Nanobody design against a bacterial cupin domain

A proline is the landmark of this site, sitting in a loop between short stretches of strand, with an aspartate and leucines just before it. The target is a bacterial cupin type-1 domain-containing protein, and the binder is a 112-residue nanobody. All structures and binding effects here are model predictions, and experiments might show otherwise.

Target sequence: MSVPTRHESEVEALDLPGRRLQWLVNNGGIAAAHCSVCRILVAPGDKVSPAHSHPNGEEVIYIMSGSGRVLVAGEVAPVSAGSVVLFPKGAIHMLHNTSAVEMEVVCFFAPPTGLDNYVTHEGVDFPD

Starting nanobody: EVQLVESGGGLVQAGGSLRLSCVASGISANTDAMAWYRQPPGNERDWVATIFFGATSYADSVKGRFTVSRDNAKNTLYLQMNSLEPEDTATYYCWDLIRKIWGQGTLVTVSS

Predicted starting complex, target first:
Amino acid sequence: MSVPTRHESEVEALDLPGRRLQWLVNNGGIAAAHCSVCRILVAPGDKVSPAHSHPNGEEVIYIMSGSGRVLVAGEVAPVSAGSVVLFPKGAIHMLHNTSAVEMEVVCFFAPPTGLDNYVTHEGVDFPD
Amino acid sequence: EVQLVESGGGLVQAGGSLRLSCVASGISANTDAMAWYRQPPGNERDWVATIFFGATSYADSVKGRFTVSRDNAKNTLYLQMNSLEPEDTATYYCWDLIRKIWGQGTLVTVSS
């Protein structure tokens, strides 16, 4: 058998408000039955927009580089390289790069999800 | 099955304006997550603008000159292009981010 593998440099990026997104597992990436994985790049000052939730599952993000803050179910916490954050099923969340350098994040979803599993929440933003 | 059809392209002088339309048709057609791309002659497609559940973003080369919008009642995505430059000459395509389908394209030629 061959090992399913693909380098991120081979993956076409989507330009979405507040981030560039690459699907690594599912959604055009490596096929997998139980999860989706994407990589996002967040420019200095950008917020992953709009504030949203995932009704069918949970999302875990791992901050590879950079720093900023997250909004999860109305609460704000700081994040930096090495931070892991759980976005529980249905929790409204937003990520903000508050630093002067690009933030790189890997996002895991279980069960598999894509851009068709977004519920947006008008008017939700960081309190400041 | 969803289909996208662009229209509104044509020849325009530098400094002029055009409005492009992209009509989404078919069962379950909608315009919540859409993008505009353009392909200059002899080049690859370049991202122009995205509308994503009410949020918008633009390529640096078009910020302040182009505006993406939609009319949900008509399932139509628009691109208002102002202050056109010869470098804006391209075939313009709309892209459905969720259904991953392209329109047929509409040619815009900006002459000096």
């Amino acid at each position: 058998m061959s090992v399913p593998t693909r380098h991120e440099s081979e993956v076409e990026a989507l330009d979405l408000p507040g981030r560039r997104l690459q699907w690594l597992v599912n959604n055009g990436g490596i096929a997998a039955a139980h999860c989706s994985v994407c990589r996002i790049l967040v420019a200095p000052g950008d917020k992953v927009s709009p504030a949203h939730s995932h009704p069918n599952g949970e999302e875990v993000i791992y901050i590879m580089s950079g720093s900023g803050r997250v909004l999860v179910a109305g609460e704000v916490a700081p994040v930096s390289a090495g931070s892991v954050v759980l976005f529980p099923k249905g929790a409204i969340h937003m990520l903000h790069n508050t630093s002067a350098v690009e933030m790189e994040v890997v996002c895991f979803f279980a069960p598999p999800t894509g851009l068709d599993n977004y519920v947006t929440h008008e008017g939700v933003d960081f309190p400041d | 099955e969803v289909q996208l059809v662009e229209s509104g392209g044509g020849l325009v002088q530098a400094g002029g304006s055009l409005r492009l339309s992209c009509v989404a048709s078919g069962i379950s057609a909608n315009t919540d997550a859409m993008a505009w791309y353009r392909q200059p002659p002899g080049n690859e497609r370049d991202w122009v603008a995205t509308i994503f559940f009410g949020a918008t973003s633009y390529a640096d080369s078009v910020k302040g000159r182009f505006t993406v919008s939609r009319d949900n009642a008509k399932n139509t995505l628009y691109l208002q292009m102002n202050s056109l430059e010869p470098e804006d000459t391209a075939t313009y395509y709309c892209w459905d981010l969720i259904r991953k389908i392209w329109g047929q394209g509409t040619l815009v030629t900006v002459s000096s």

Numbering runs sequentially along each chain, without an antibody scheme. At the start, the binder's framework Trp47 rests on target Asp15. In CDR2, Thr50 hydrogen-bonds to the Asp15 backbone, while Phe52, Phe53, Ala55 and Ser57 spread over target Leu16, Pro17, Ser49 and the Leu115–Thr120 loop. CDR3 contributes Leu97, Ile98 and Lys100. Every swap is in the binder, and each design is compared with the parent, the best design so far.

The p.Ala55Phe + p.Leu97Thr variant looks like a much worse predicted binder than the parent. Ala55 lay against target Pro17 and Ser49, and Leu97 against Leu16, but the variant has no reliable pose. A ring may crowd the alanine's space, or threonine may cover the leucine poorly.

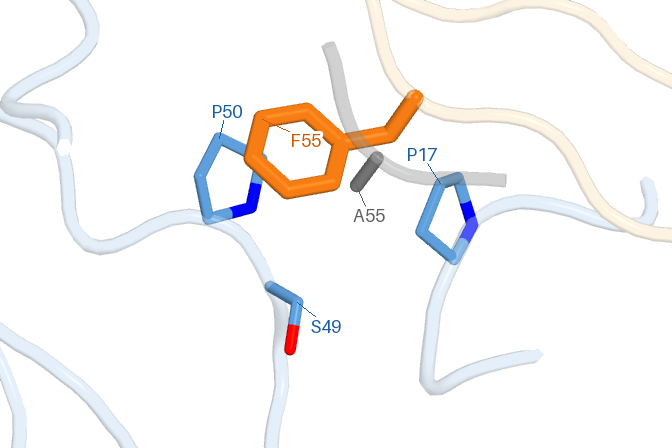
The p.Ala55Phe swap by target Pro17, Ser49 and Pro50, with the old side chain gray, the new one orange and target residues blue. Only one of the repeated predictions is pictured each time, with dashes for its possible hydrogen bonds; only those that persist from model to model count as bonds in the text.

Relative to the parent, p.Phe53Tyr + p.Lys100Arg makes the predicted interaction stronger. Tyr53 keeps the ring's packing on target Tyr118 and Thr120 and adds a hydrogen bond to the Leu115 backbone, plausibly through its hydroxyl. Arg100 trades lysine's backbone hydrogen bond to target Asn27 for packing there, and binder Leu97 picks up target Leu14. The hydroxyl is an appealing explanation, though not an isolated one. Both swaps carry forward.

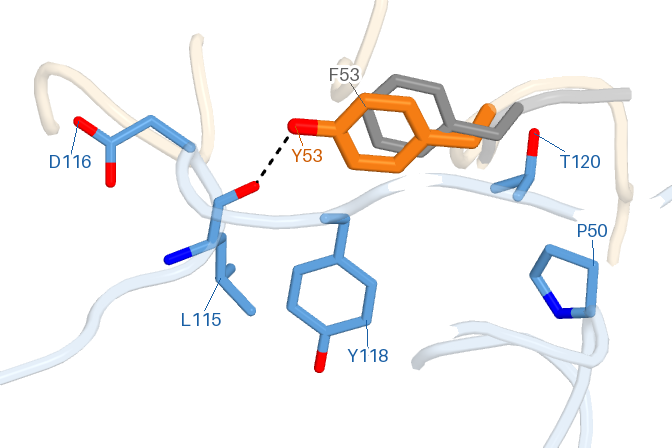
The p.Phe53Tyr swap near target Leu115, Tyr118 and Thr120.

The p.Phe52Ile + p.Ser57Phe design is judged far worse than the parent in computed binding. Phe52 spanned target Leu16, Pro17, Leu115 and Tyr118, while Ser57 touched Pro17. The model cannot place this variant with confidence; a branched residue at 52 or a bulky ring at 57 could be responsible.

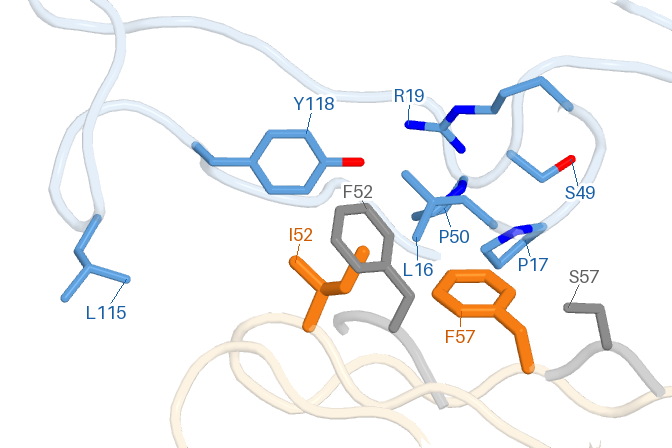
The p.Phe52Ile + p.Ser57Phe swaps around target Leu16, Pro17 and Tyr118.

With p.Ile98Gly + p.Arg100Tyr, the nanobody looks like a much poorer binder in the model. Glycine removes the side chain that covered target Leu115 and Asp116, and tyrosine puts a rigid ring where flexible arginine met Asn27. No dependable pose remains to separate the effects.

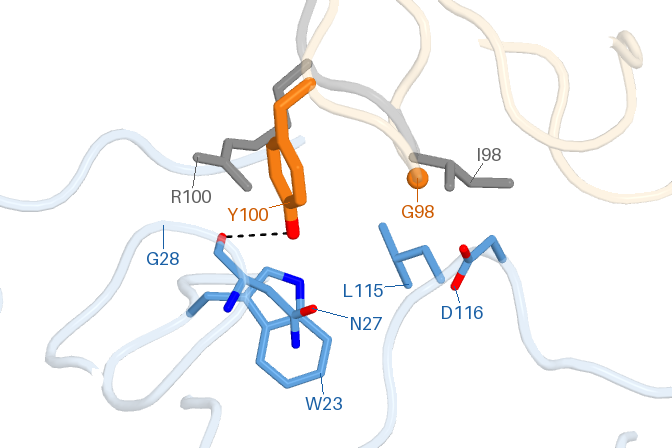
The p.Ile98Gly + p.Arg100Tyr swaps beside target Asn27, Leu115 and Asp116.

The p.Asp32Asn + p.Ser57Lys pair strengthens the predicted interaction. Ser57 touched only target Pro17. Lys57 lies along Asp15, Leu16 and Pro17, forms a salt bridge with Asp15, and hydrogen-bonds to the backbones of Leu16 and Arg19. A long chain ending in a positive charge suits this cluster of oxygens. Position 32, in CDR1, has no steady contact either way, so lysine is the likelier contributor, although losing a negative charge may also matter. This becomes the parent.

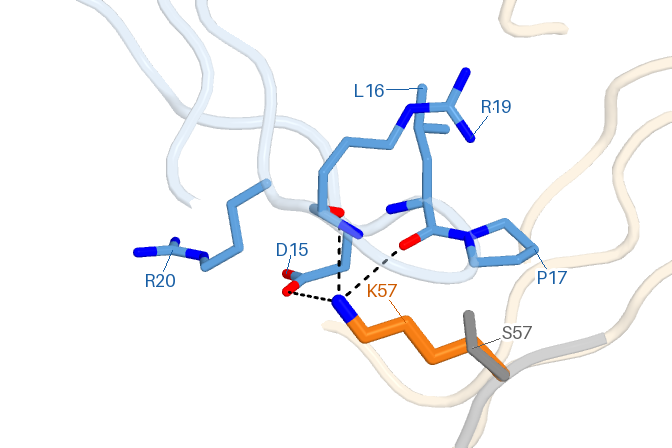
The p.Ser57Lys swap by target Asp15, Leu16, Pro17 and Arg19.

Computed binding for p.Tyr53Phe + p.Lys57Ser is judged far worse than the parent's. Phe53 still packs on target Tyr118 and Thr120 but loses the Leu115 hydrogen bond, and Ser57 keeps only Pro17. Binder Phe52 gains target Pro50, which apparently cannot replace the lost polar bonds.

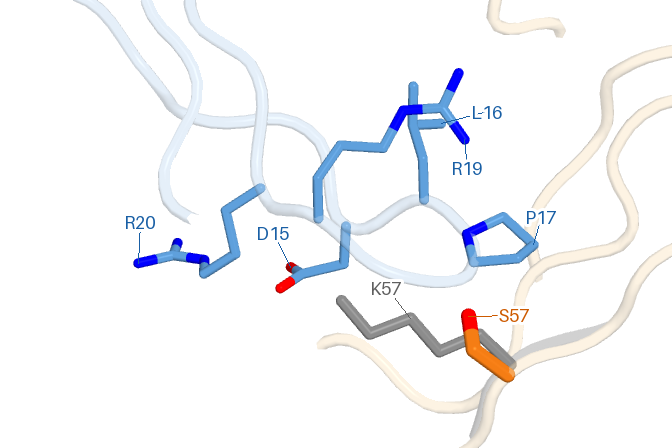
The p.Lys57Ser swap near target Asp15, Pro17 and Arg19.

The p.Tyr53Ile + p.Lys57Ile variant looks much worse as a predicted binder, and its placement is uncertain. Isoleucine's side chain can supply neither tyrosine's hydrogen bond to target Leu115 nor lysine's salt bridge to Asp15, suggesting that hydrophobic bulk alone does not serve this pair of positions.

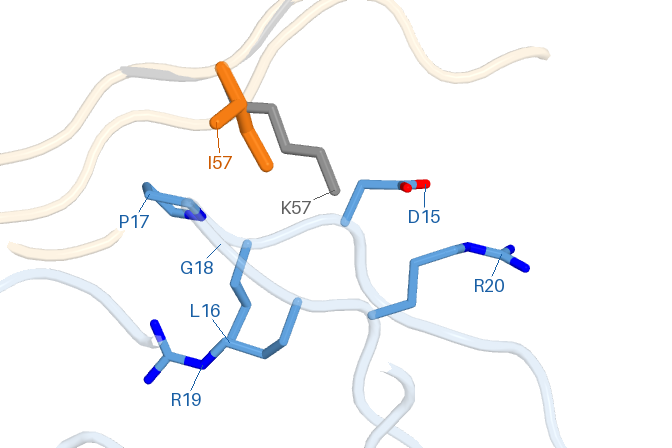
The p.Lys57Ile swap, laid onto the parent's pose, by target Asp15 through Arg20.

Relative to the parent, p.Lys57Ala + p.Arg100Gly makes the modelled interaction far weaker. Both long, positive side chains go, one from target Asp15 and the other from Asn27. No trustworthy pose emerges, perhaps because separate parts of the site lose their partners together.

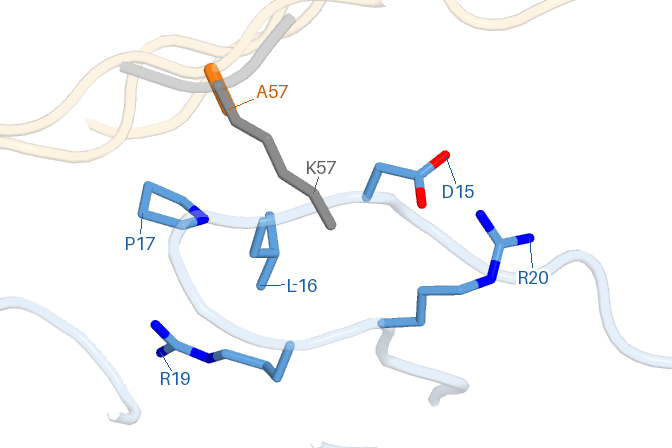
The p.Lys57Ala swap near target Asp15, Leu16 and Arg19.

For p.Phe52Pro + p.Tyr53Met, predicted binding is judged far worse. These neighbouring rings covered the surface from target Leu16 to Thr120, and the variant finds no convincing fit. Proline may distort CDR2, while methionine lacks both the flat face and the hydroxyl of tyrosine.

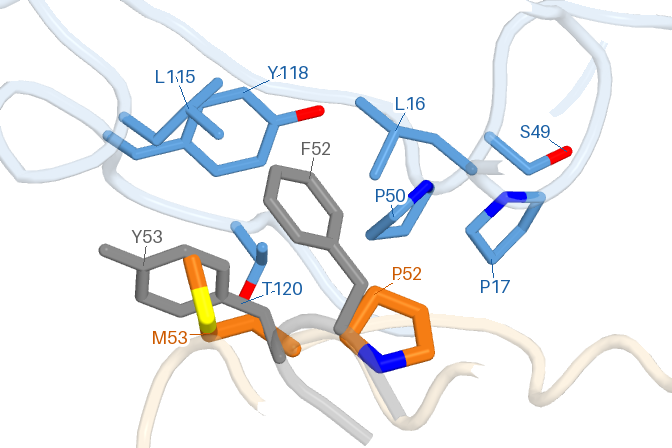
The p.Phe52Pro + p.Tyr53Met swaps, laid onto the parent's pose, near target Pro17, Leu115 and Tyr118.

The p.Phe52Leu + p.Leu97Gly variant looks like a better predicted binder than the parent. Leu52 keeps target Leu16 and Pro17, gives up Leu115 and Tyr118, and reaches Pro50. Gly97 leaves Leu14 and only grazes Leu115. Meanwhile, binder Ala33 meets target Leu115 and Ala55 meets Pro50. Smaller side chains may let the surfaces settle together, though neither swap can be credited alone. Both carry forward, in a parent whose Arg100 touches target Gly28 as well as Asn27.

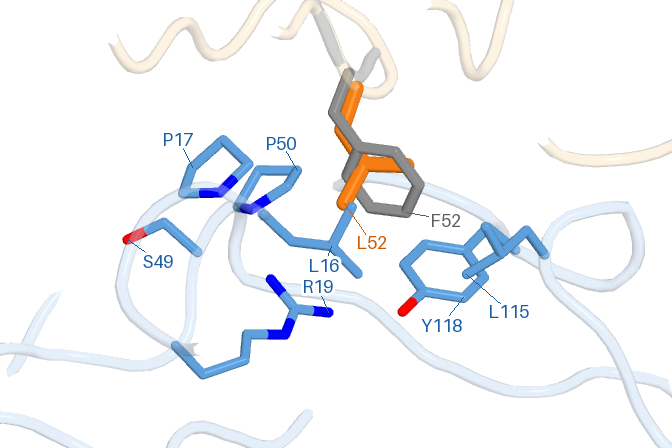
The p.Phe52Leu swap among target Leu16, Pro17, Pro50 and Leu115.

The p.Ile98Tyr + p.Arg100His pair greatly weakens the predicted interaction and leaves the pose unresolved. Tyrosine may be too large for isoleucine's place on target Leu115 and Asp116. Histidine, shorter than arginine and mostly neutral, may be a poor substitute at Asn27 and Gly28.

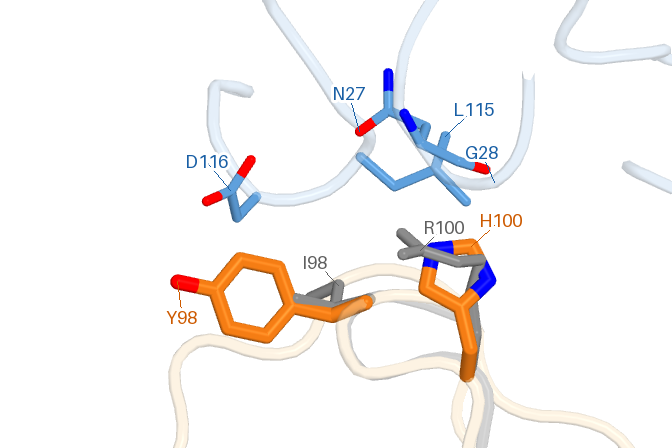
The p.Ile98Tyr + p.Arg100His swaps, laid onto the parent's pose, near target Asn27, Gly28, Leu115 and Asp116.

The p.Ala55Gly + p.Lys57Ser design is judged far below the parent in computed binding. It removes the methyl group against target Pro17 and Pro50 along with the amine at Asp15. With no reliable pose, the methyl's own worth stays unknown.

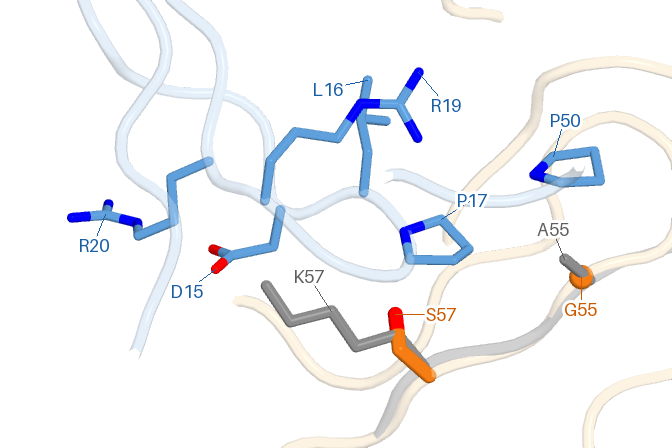
The p.Ala55Gly + p.Lys57Ser swaps, laid onto the parent's pose, by target Asp15, Pro17 and Pro50.

On the present parent, p.Tyr53Phe + p.Lys57Ser again looks like a much worse predicted binder. This time the model cannot settle on a pose. The revised packing around binder positions 52 and 97 apparently does not make up for removing the groups that bond to target Leu115 and Asp15.

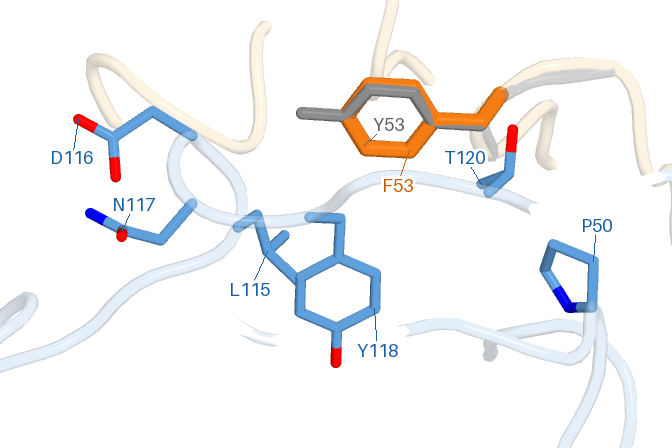
The p.Tyr53Phe swap beside target Leu115, Tyr118 and Thr120.

Relative to the parent, p.Leu52Ile + p.Arg100Asn makes the expected interaction far weaker, with no credible pose. Isoleucine branches closer to the backbone than leucine and may fit less well against target Leu16, Pro17 and Pro50. Asparagine also gives up arginine's reach and charge at Asn27 and Gly28.

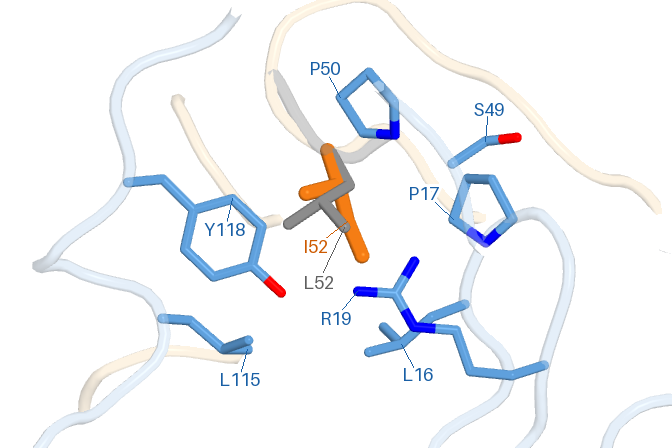
The p.Leu52Ile swap, laid onto the parent's pose, near target Leu16, Pro17 and Pro50.

Modelled binding for p.Thr56Ile + p.Arg100Ser is judged far worse. Position 56 only brushes target Pro17 before and after, whereas Ser100 has no steady contact in place of arginine's packing on Asn27 and Gly28. Binder Leu52 gains target Tyr118. The contacts point to the loss of arginine, though Ile56 could affect the shape of CDR2.

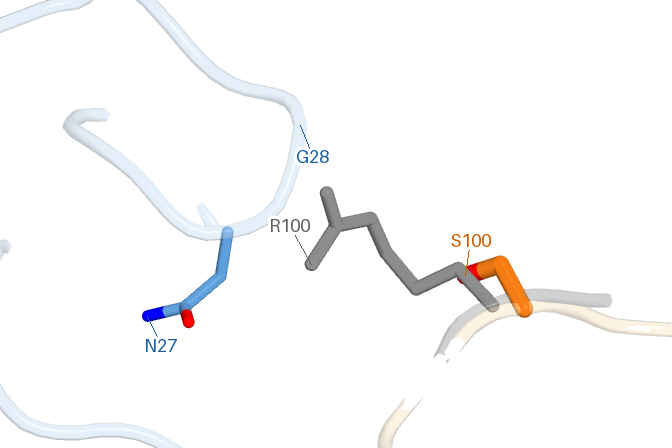
The p.Arg100Ser swap beside target Asn27 and Gly28.

The p.Lys57Ser + p.Ile98Val variant looks like a much poorer binder in the prediction. Val98 keeps target Leu115 and Asp116, and binder Leu52 gains Tyr118, but Ser57 loses the salt bridge and backbone hydrogen bonds, retaining only Pro17. Because valine preserves isoleucine's partners, the missing lysine is the likelier cause.

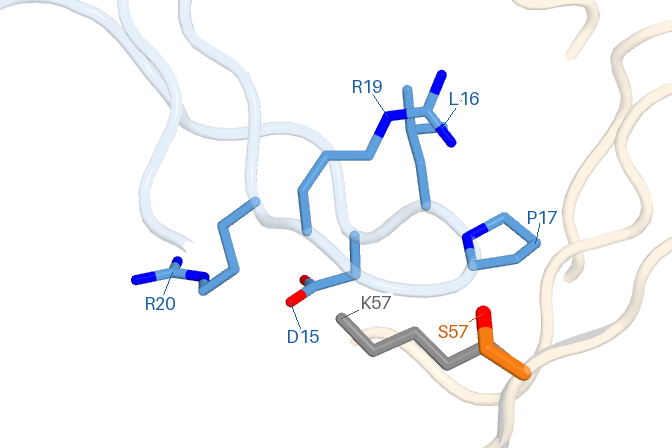
The p.Lys57Ser swap next to target Asp15, Leu16, Pro17 and Arg19.

The p.Leu52Thr + p.Arg100Ala pair makes the computed interaction far weaker. Threonine brings a shorter, polar side chain to the nonpolar patch of target Leu16, Pro17 and Pro50, and alanine probably falls short of Asn27 and Gly28. The pose is too uncertain to confirm either reading.

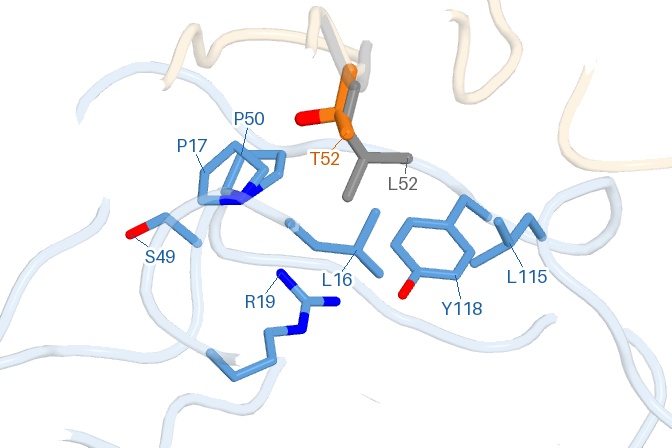
The p.Leu52Thr swap, laid onto the parent's pose, by target Leu16, Pro17 and Pro50.

For p.Tyr53Ser + p.Ala55Tyr, predicted binding is judged far worse, and no firm placement results. Serine retains a hydroxyl but lacks the ring that lay on target Tyr118 and Thr120 and extended toward Leu115. Tyr55, like the earlier phenylalanine there, may be too bulky beside Pro17.

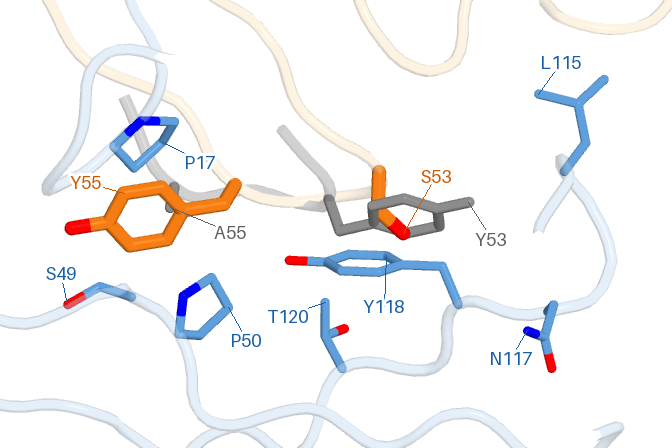
The p.Tyr53Ser + p.Ala55Tyr swaps near target Pro17, Pro50, Tyr118 and Thr120.

The p.Leu52His + p.Gly97Leu variant looks like a worse predicted binder than the parent. His52 leaves target Leu16, Pro17 and Pro50 to pack on Leu115 and Tyr118 and hydrogen-bond to the Leu115 backbone, while Leu97 regains Leu14. However, binder Tyr53 loses its own bond to Leu115 and its contact with Thr120, and Ala33 loses Leu115. The new contacts seem to displace existing ones instead of adding to them.

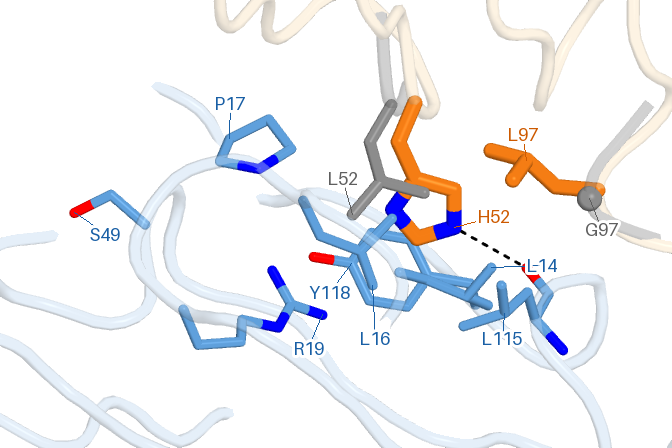
The p.Leu52His + p.Gly97Leu swaps among target Leu14, Leu16, Leu115 and Tyr118.

The best design overall carries p.Asp32Asn + p.Phe52Leu + p.Phe53Tyr + p.Ser57Lys + p.Leu97Gly + p.Lys100Arg. It is predicted to bind far better than the starting nanobody, with a confidently modelled interface.

Its sequence: EVQLVESGGGLVQAGGSLRLSCVASGISANTNAMAWYRQPPGNERDWVATILYGATKYADSVKGRFTVSRDNAKNTLYLQMNSLEPEDTATYYCWDGIRRIWGQGTLVTVSS

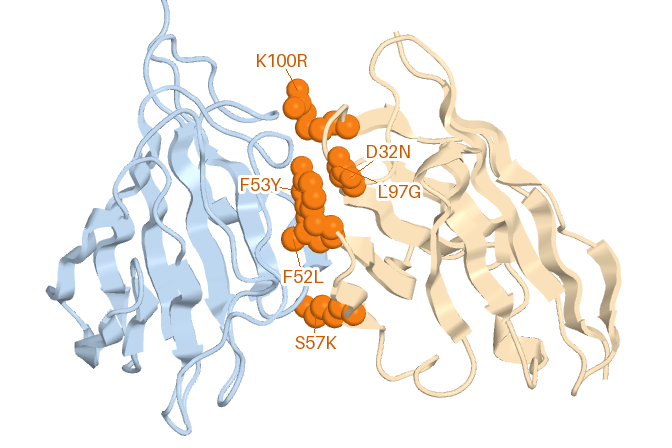
The whole final complex, with the target pale blue, the binder pale orange and side chains that differ from the start as orange spheres.

The predictions favor a binder whose CDR2 combines nonpolar packing with well-placed polar groups. Lysine at 57 pairs with target Asp15 and the nearby backbone, while tyrosine at 53 covers Tyr118 and Thr120 and bonds to Leu115. Leucine at 52 and a small alanine at 55 fit against the target's Pro17 and Pro50. In CDR3, the favored set is glycine at 97, a medium aliphatic residue at 98 over Leu115 and Asp116, and a long, positive arginine at 100 by Asn27 and Gly28. Binder Trp47 and Thr50 at target Asp15, Ala33 at Leu115 and Trp95 at Leu14 complete the interface but were never varied.

The predictions disfavor uncharged replacements for Lys57, loss of the ring or hydroxyl at 53, short side chains at 100, aromatic rings at 55 or 98, and beta-branched, polar or proline residues at 52. Every design changes two positions, so these preferences are inferred from pairs of swaps.